# Fitting an antibody to a Pedobacter SRPBCC protein

How do you cover a surface where greasy side chains sit among charged ones? This site, on an SRPBCC family protein from an unclassified Pedobacter, mixes several acids and a lysine with isoleucine, methionine and aromatic rings. A binder has to bury the nonpolar parts without cutting the charges off from water or a partner.

All the structures and outcomes here are computed predictions, and none has been tested at the bench.

The target sequence, possibly one domain of the protein: MKTVESIKRTLTLNAPKEKVWEVLTKDEYTREWYKEFSEGSHAKSDWREGSKITFQDLSGQGIIGVITVLQPHEHLEFRYNGILNKGVEDFESEEAVAVKGFKELYLIKETDGVCTLKIESDMNEEYVQMMEEAWDRALKVLKTLAEG

The starting antibody Fv: VH: EVKLHQSGAELVNPGASVKISCKAPGYNFPFDYIEWVKQRPGHGLEWIGEIIPFSGRTNYNEKFKDKATFTADTSSNTAYMQLSSLTSDDSAVYYCAKQYILYWGQGTTVTVSS VL: DIELTQSPSSMYASLGERVTITCKASQDVKNWLNWFQQKPGKSPKTLIYHATNLFDGVPSRFSGSGSGQDYSLIISSLEFEDMGIYYCLQSYSDTFTFGGGTKLELK

The two are predicted to dock like this:
């Protein structure tokens, strides 16, 4: 059994919470910082609490989850339960089971036009270092988008 | 942008084995695939198979299942293909590729001496 | 295995011409079809993915079309740098297969 760790980051963003929320949820923004994880990665969802959300790249490979918390401008949280392969959902393979129950959360707090963004993302221990590096690159892009 | 870096050219004896490496900038957890492709002059491109680095799960083209063996090391972001029992027919350029053959390595030339 | 038949196997075209290369699959590949360009001594470069999507950094004169079993790569106005061999690939089935290639030569 592989150990799960939580990647944690905190950013200060000179931007209102509404803009930070847009950067976290609108396709035109998310594609720009998601690509630090996988080229062409994009989200697909109704963006409602309890709805399915998928993240897939140019090859049609991706991850499936559920939006477990959606509190606009404050709290966004996903819980993963499977993977996609060329549009086909897979909840049973070793790869699918490996992500089951993984959490990814975003917390926004604003004071005087400046936001603190807290991020937590579960990851398999063997991938943690690589994914921390990807998050660091992605969060630089995210900061630029939010503050621009 | 995405760059795959393969090990250098190999000159090997018939009957020997060779191991080619392919280093990626990273692997997508948990589903990323590394593909291997053979190209001989006059034979076009042939898909050898693939590996999912996370699980080690492989899928081989039946033509190559007794020739090629894939492994991966996620800690170094490196995939490997070993070719065994080399013959002159194995002399080729071998490519690795990522994301269902969207990103290509630079190729590794294997020459099996006579 | 799914066979991919490319047509033509080779062709000559002049600068500025519209070039069409076809790839016919032995069965429906559900648009999981890529196009590549390969120049002598170089690795292949992806031009089109998922039948119709232009890969990042590829000139807009390249486009892909088709569905089912019939796919095409189109170069709207041929440039000198477009010389090379073009391949299609299907990634729909468990065993990926390439087309036999189309050699594109000027004049």
């Amino acid at each position: 059994m592989k150990t799960v760790e939580s990647i944690k980051r905190t950013l200060t963003l000179n931007a209102p919470k509404e803009k930070v929320w847009e950067v976290l949820t609108k396709d035109e923004y998310t594609r720009e910082w998601y690509k630090e994880f996988s080229e062409g990665s994009h989200a697909k969802s109704d963006w409602r609490e309890g709805s399915k959300i998928t993240f897939q790249d140019l090859s049609g490979q991706g991850i499936i989850g559920v939006i477990t918390v959606l509190q606009p401008h404050e709290h966004l949280e996903f819980r993963y339960n499977g993977i996609l392969n060329k549009g086909v959902e897979d909840f049973e393979s070793e790869e699918a089971v490996a992500v089951k129950g993984f959490k990814e959360l975003y917390l926004i707090k604003e004071t005087d036009g400046v936001c603190t963004l807290k991020i937590e993302s579960d990851m398999n221990e063997e991938y943690v270092q690589m994914m921390e590096e990807a998050w660091d690159r992605a969060l630089k892009v995210l900061k630029t988008l939010a503050e621009g | 942008e995405v760059k795959l870096h393969q090990s250098g050219a190999e000159l090997v004896n018939p009957g020997a084995s060779v191991k080619i490496s392919c280093k990626a900038p990273g692997y997508n957890f948990p589903f990323d695939y590394i593909e291997w492709v053979k190209q001989r002059p006059g034979h076009g491109l042939e898909w050898i198979g693939e590996i999912i680095p996370f699980s080690g799960r492989t899928n081989y083209n039946e033509k190559f299942k007794d020739k090629a063996t894939f492994t991966a090391d996620t800690s170094s972001n490196t995939a490997y293909m070993q070719l065994s029992s080399l013959t002159s027919d194995d002399s080729a350029v071998y490519y690795c590729a990522k994301q269902y053959i969207l990103y290509w390595g630079q190729g590794t030339t294997v020459t099996v001496s006579s | 295995d799914i066979e991919l038949t490319q047509s033509p196997s080779s062709m000559y075209a002049s600068l500025g011409e519209r070039v069409t290369i076809t790839c016919k699959a032995s069965q429906d590949v559900k648009n999981w079809l890529n196009w590549f360009q390969q120049k002598p001594g170089k690795s292949p470069k992806t031009l089109i993915y998922h039948a119709t999507n232009l890969f990042d950094g590829v000139p807009s004169r390249f486009s892909g079309s088709g569905s089912g079993q019939d796919y095409s790569l189109i170069i709207s106005s041929l440039e000198f740098e477009d010389m090379g061999i073009y391949y299609c690939l299907q990634s729909y089935s468990d065993t990926f297969t390439f087309g036999g290639g189309t050699k594109l030569e000027l004049k």

Residues are numbered sequentially along each chain, not by an antibody scheme. Antibody residues are marked heavy or light.

## The light chain at the target's lysine

The first mutant is light S91D, in CDR-L3, where the serine's backbone hydrogen bonds to target K86. It is predicted to bind far more weakly than the start, and no reliable pose emerges. An acid near a lysine sounds attractive, but the original bond uses the main chain, and the added carboxylate may be buried without a partner.

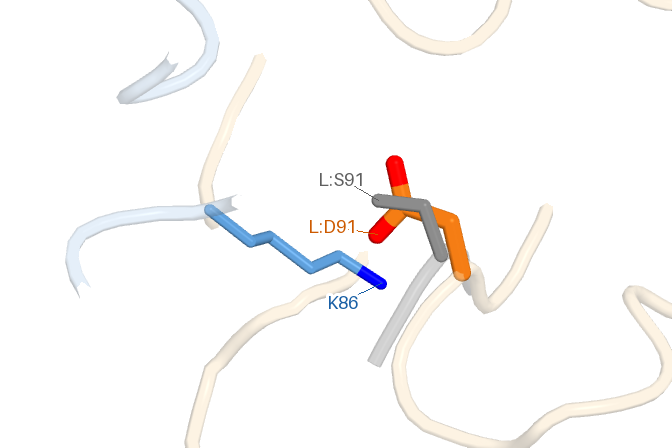
Light S91D beside target K86, with the old side chain gray, the new one orange and the target blue. Here and below, any dashes link polar atoms that lie close in one sampled model; the discussion ignores those that don't recur across predictions.

Light W32L replaces a CDR-L1 tryptophan that rests against target S59, G60 and K86. This substitution ranks much lower, and the complex cannot be placed with confidence. Leucine probably cannot match the broad, flat face that the indole offers these residues.

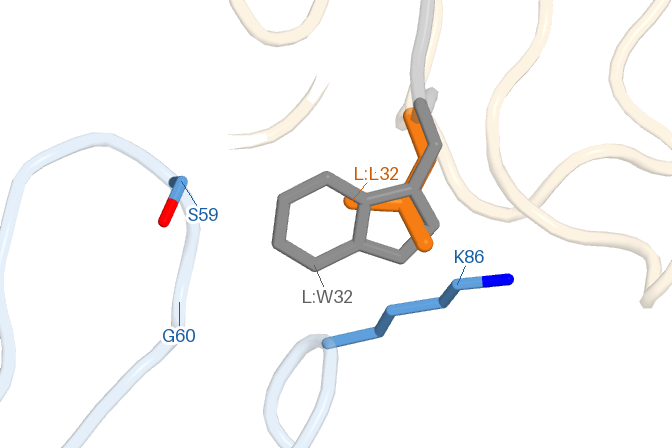
Light W32L with target S59, G60 and K86.

## Heavy CDR-H1 and light CDR-L3

Heavy N28F exchanges an asparagine that hydrogen bonds to target S38 for an aromatic ring. The mutant comes out ahead in the prediction and becomes the running best.

The ring itself only grazes target Y127. Around it, heavy Y27 gains contact with target Y127 and M131, heavy V2 meets target E39, and heavy F29 leaves target A98, F102 and M123. The benefit therefore seems to come from reseating the loop.

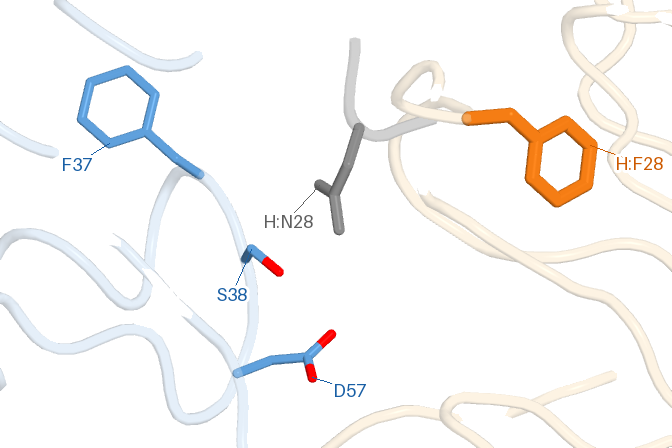
Heavy N28F near target F37, S38 and D57.

Light S91F returns to the serine whose backbone bonds to target K86. It ranks about level with the running best and is not kept. The bond survives and the ring lies against the lysine, while light W32 loses target S59, perhaps an even trade. This position apparently accepts bulk more readily than negative charge.

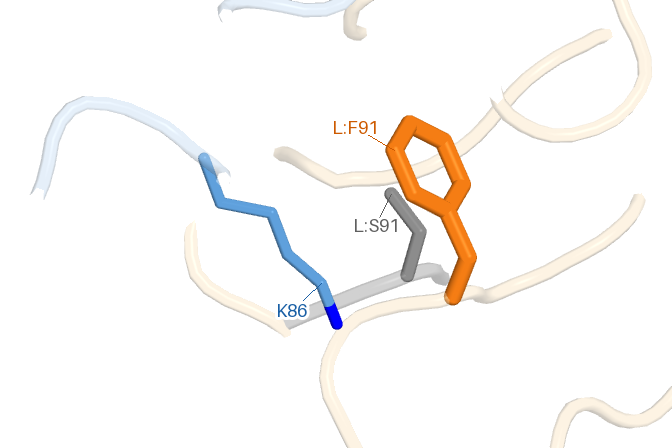
Light S91F with target K86.

Heavy D32E lengthens an acid that sits close to another, target D57. Predicted binding is essentially unchanged, and the aspartate stays. The glutamate is still near target D57, so any repulsion presumably remains.

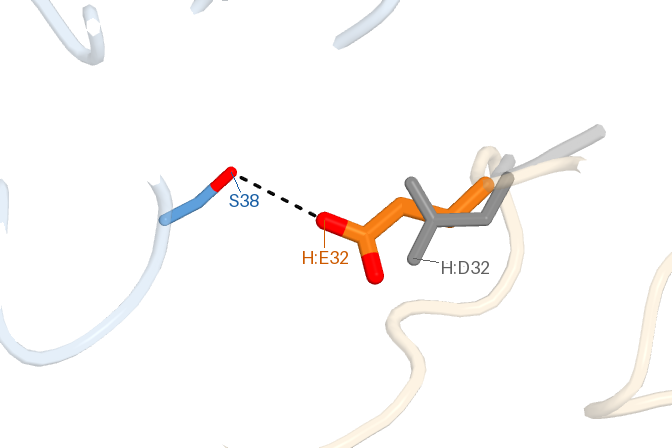
Heavy D32E with target S38.

## The contacts with two target glutamates

Heavy Y103N removes a CDR-H3 ring that leans on target E39. The substitution is predicted to diminish binding and is dropped. Asparagine finds no lasting contact, heavy V2 also loses target E39, and light D56 ends up near that like charge. Heavy Q99 and L102 gain contacts, but these seem not to replace the tyrosine's cover.

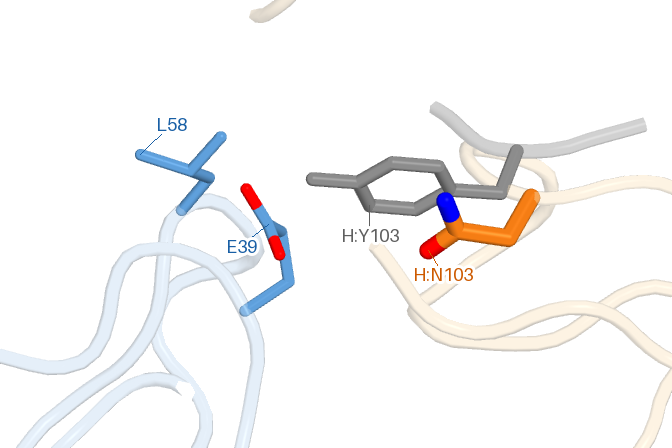
Heavy Y103N with target E39 and L58.

In CDR-H2, heavy I52E changes an isoleucine that lies against target E95. It comes out far behind in the prediction. The new glutamate has no stable contact with the target, and heavy F31 slides from target Q61 and G62 toward E95. Repulsion between the two acids is the likely cause.

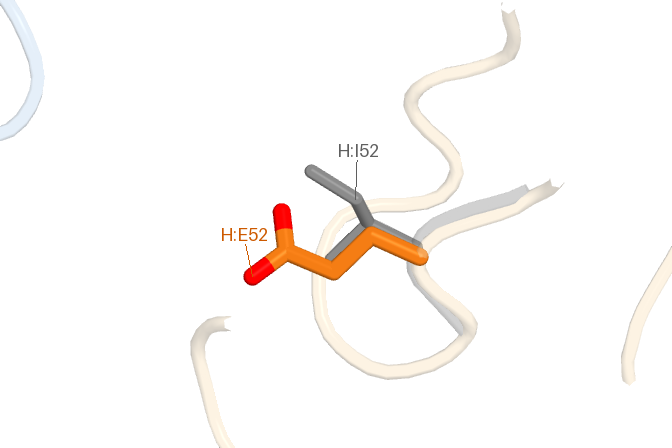
Heavy I52E, with the earlier binder superimposed on the mutant's pose and no target residue near enough to draw.

## CDR-H1 along the target's strands

The next mutant combines heavy F31N, light F55L and light S91F. Heavy F31 covers target Q61, G62 and I83, with a backbone bond to Q61. Light F55 rests on target L58, and light S91 has its backbone bond to target K86. The trio is predicted to bind more tightly, and all three substitutions join the running best.

Heavy N31 keeps the bond to target Q61, touches I83 and E95, and adds a hydrogen bond to the backbone of target L84. Light L55 only brushes target L58, while light F91 again lies along target K86. Heavy F28 also reaches target F37. The extra hydrogen bond is a plausible contributor, but no one substitution can be credited, and light S91F alone was neutral.

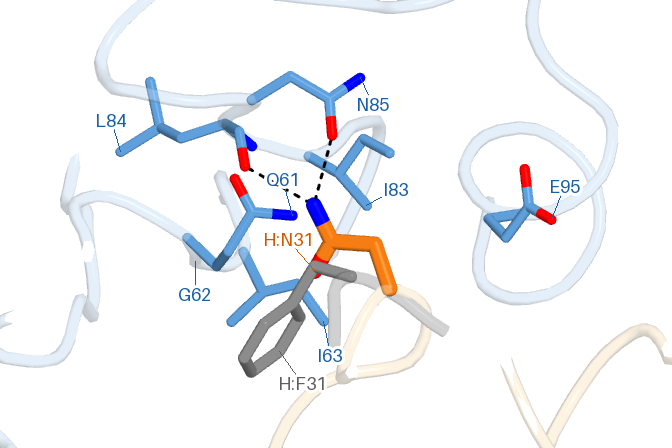
Heavy F31N with target Q61, G62, I63, I83, L84, N85 and E95.

Heavy F29 now spreads across target F55, Q56, D57, Q61, G62 and I63, and heavy F29P swaps it for proline. This is predicted to boost binding and is carried forward.

Proline touches just target Q61 and G62. Heavy D32 no longer sits near target D57, though heavy Q99 and F54 lose hydrogen bonds to target D57 and K2, respectively. A stiffer loop and less repulsion between acids may outweigh the lost contacts.

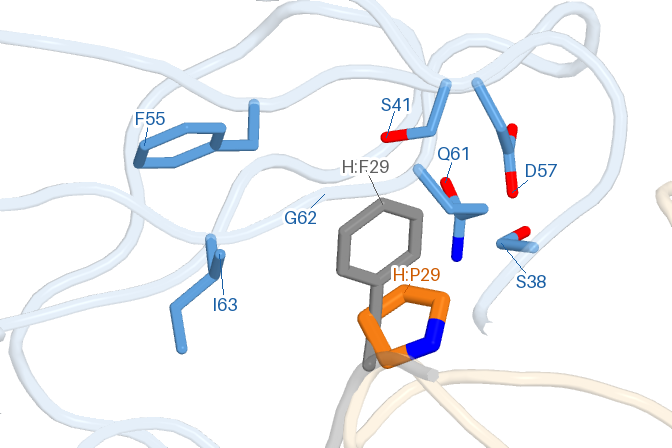
Heavy F29P with target S38, S41, F55, D57, Q61, G62 and I63.

Next door, heavy P30A alters a proline nestled against target I83 and V99. The mutant is predicted to bind much worse and is set aside. Alanine scarcely reaches target I83, E95 or V99, and heavy P29 comes away from target Q61 and G62. The proline ring probably both fills a nonpolar hollow and holds its neighbor in place.

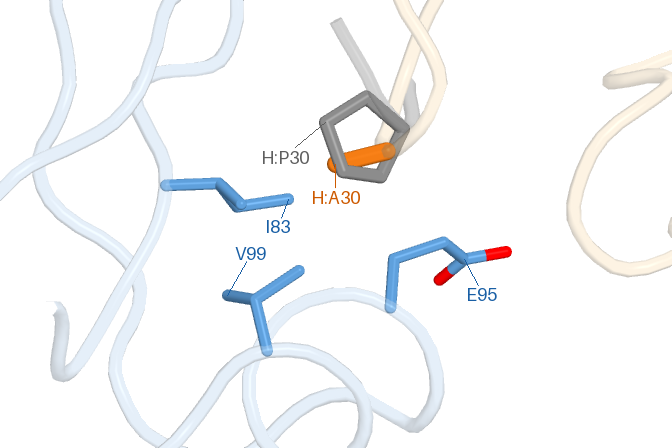
Heavy P30A with target I83, E95 and V99.

## CDR-H2 and the surrounding loops

Heavy F54L, light Y49M and light F91Y arrive together. Heavy F54 contacts target A98 and Y127, with a backbone bond to the latter. Light Y49 sits on target L58, and light F91 holds target K86. The combination ranks lower than the running best and is not kept.

The pose shifts, leaving heavy L54 only glancing off target E94, A98 and Y127. Light M49 touches target L58 and S59, and light Y91 retains the lysine contacts. Heavy E1 and V2 lose target E39, and heavy P29 loses target Q61. This mutant alone cannot show which substitution is responsible.

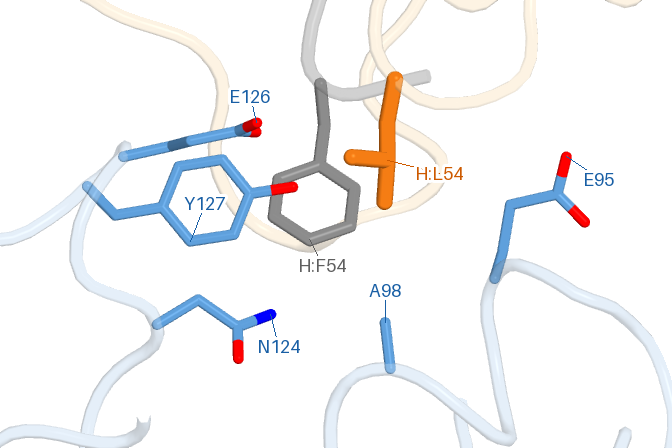
Heavy F54L with target E95, A98, N124, E126 and Y127.

Heavy S55Y enlarges a serine that sits against target E95 and hydrogen bonds to it. Predicted binding is far weaker, so the serine remains. The tyrosine bonds to the backbone of target E95 and contacts E95 and A98, but heavy F28 loses target M131 and heavy P29 loses target Q61 and G62. The bulky ring may lever CDR-H1 out of position.

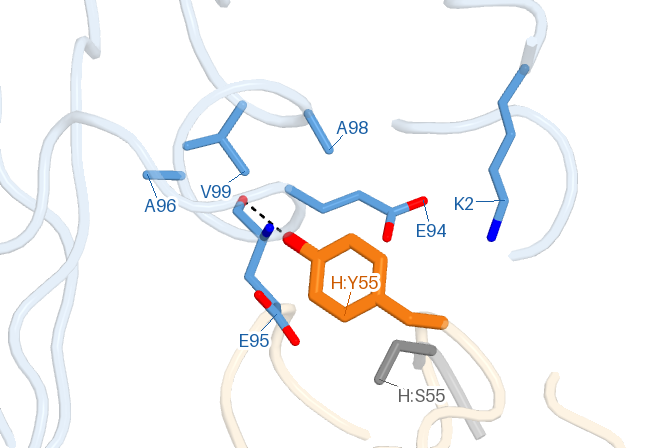
Heavy S55Y with target K2, E94, E95, A96, A98 and V99.

Heavy F28L, N31Y and Y33V all fall in CDR-H1. Heavy F28 rests on target M131, heavy N31 touches target Q61, I83 and E95 and bonds to Q61 and L84, and heavy Y33 just skims target Q61. The mutant roughly ties in the prediction, and the running best stands.

Heavy L28 still meets target M131, and heavy V33 still skims target Q61. Heavy Y31 gives up the bond to target L84 but covers Q61, G62 and I83. Each change may be tolerated, or their effects may cancel.

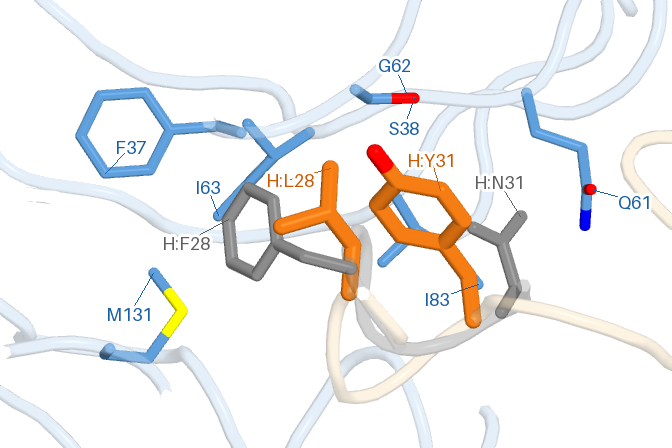
Heavy N31Y and F28L with target F37, S38, Q61, G62, I63, I83 and M131.

Heavy F54L on its own replaces the ring that touches target A98 and Y127. It is predicted to bind better and becomes the running best. Leucine stays against target Y127 but loses A98 and the backbone bond, so the contacts do not explain the gain. The earlier setback with heavy F54L probably came from the light substitutions, or from how the three interact.

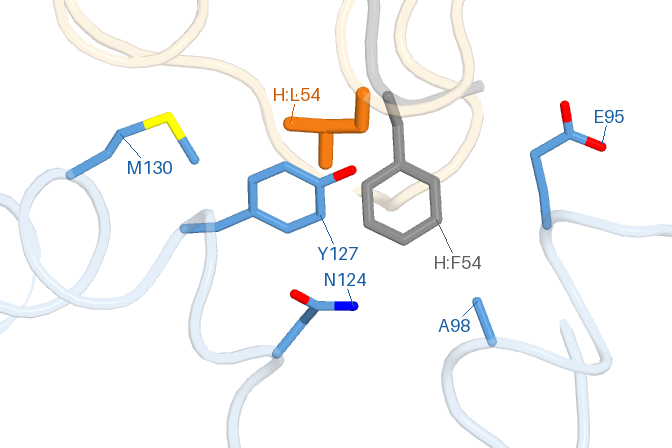
Heavy F54L with target E95, A98, N124, Y127 and M130.

## The whole interface

The best design overall carries heavy N28F, F29P, F31N and F54L with light F55L and S91F. It ranks far higher than the start, and its interface is predicted with confidence.

Its sequence: VH: EVKLHQSGAELVNPGASVKISCKAPGYFPPNDYIEWVKQRPGHGLEWIGEIIPLSGRTNYNEKFKDKATFTADTSSNTAYMQLSSLTSDDSAVYYCAKQYILYWGQGTTVTVSS VL: DIELTQSPSSMYASLGERVTITCKASQDVKNWLNWFQQKPGKSPKTLIYHATNLLDGVPSRFSGSGSGQDYSLIISSLEFEDMGIYYCLQFYSDTFTFGGGTKLELK

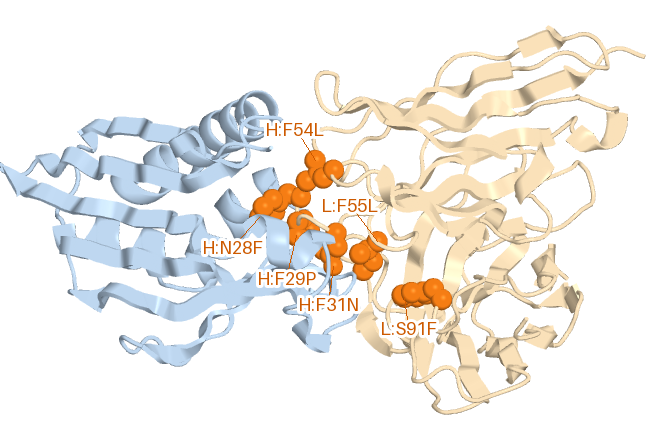
The final complex, with the target pale blue, the binder pale orange and side chains that differ from the start as orange spheres.

For this target, the predictions favor a compact, rigid CDR-H1. Prolines at heavy 29 and 30 fit against target Q61, G62, I83 and V99, with a nonpolar heavy 28 on target M131. Asparagine at heavy 31 can bond to the target's backbone, though its individual value is untested.

Around target E95, they favor nonpolar heavy I52 and a small hydrogen bonder at heavy 55, with heavy R57 supplying salt bridges to target E94 and E95. Leucine at heavy 54 suits target Y127. Large aromatics are preferred at light 32, against target K86, and heavy 103, against target E39, while the backbones of light 91 and 92 bond to the lysine.

The changes to avoid, by these predictions, are an acid at heavy 52 or light 91, a bulky ring at heavy 55, and smaller side chains in place of heavy P30, heavy Y103 or light W32.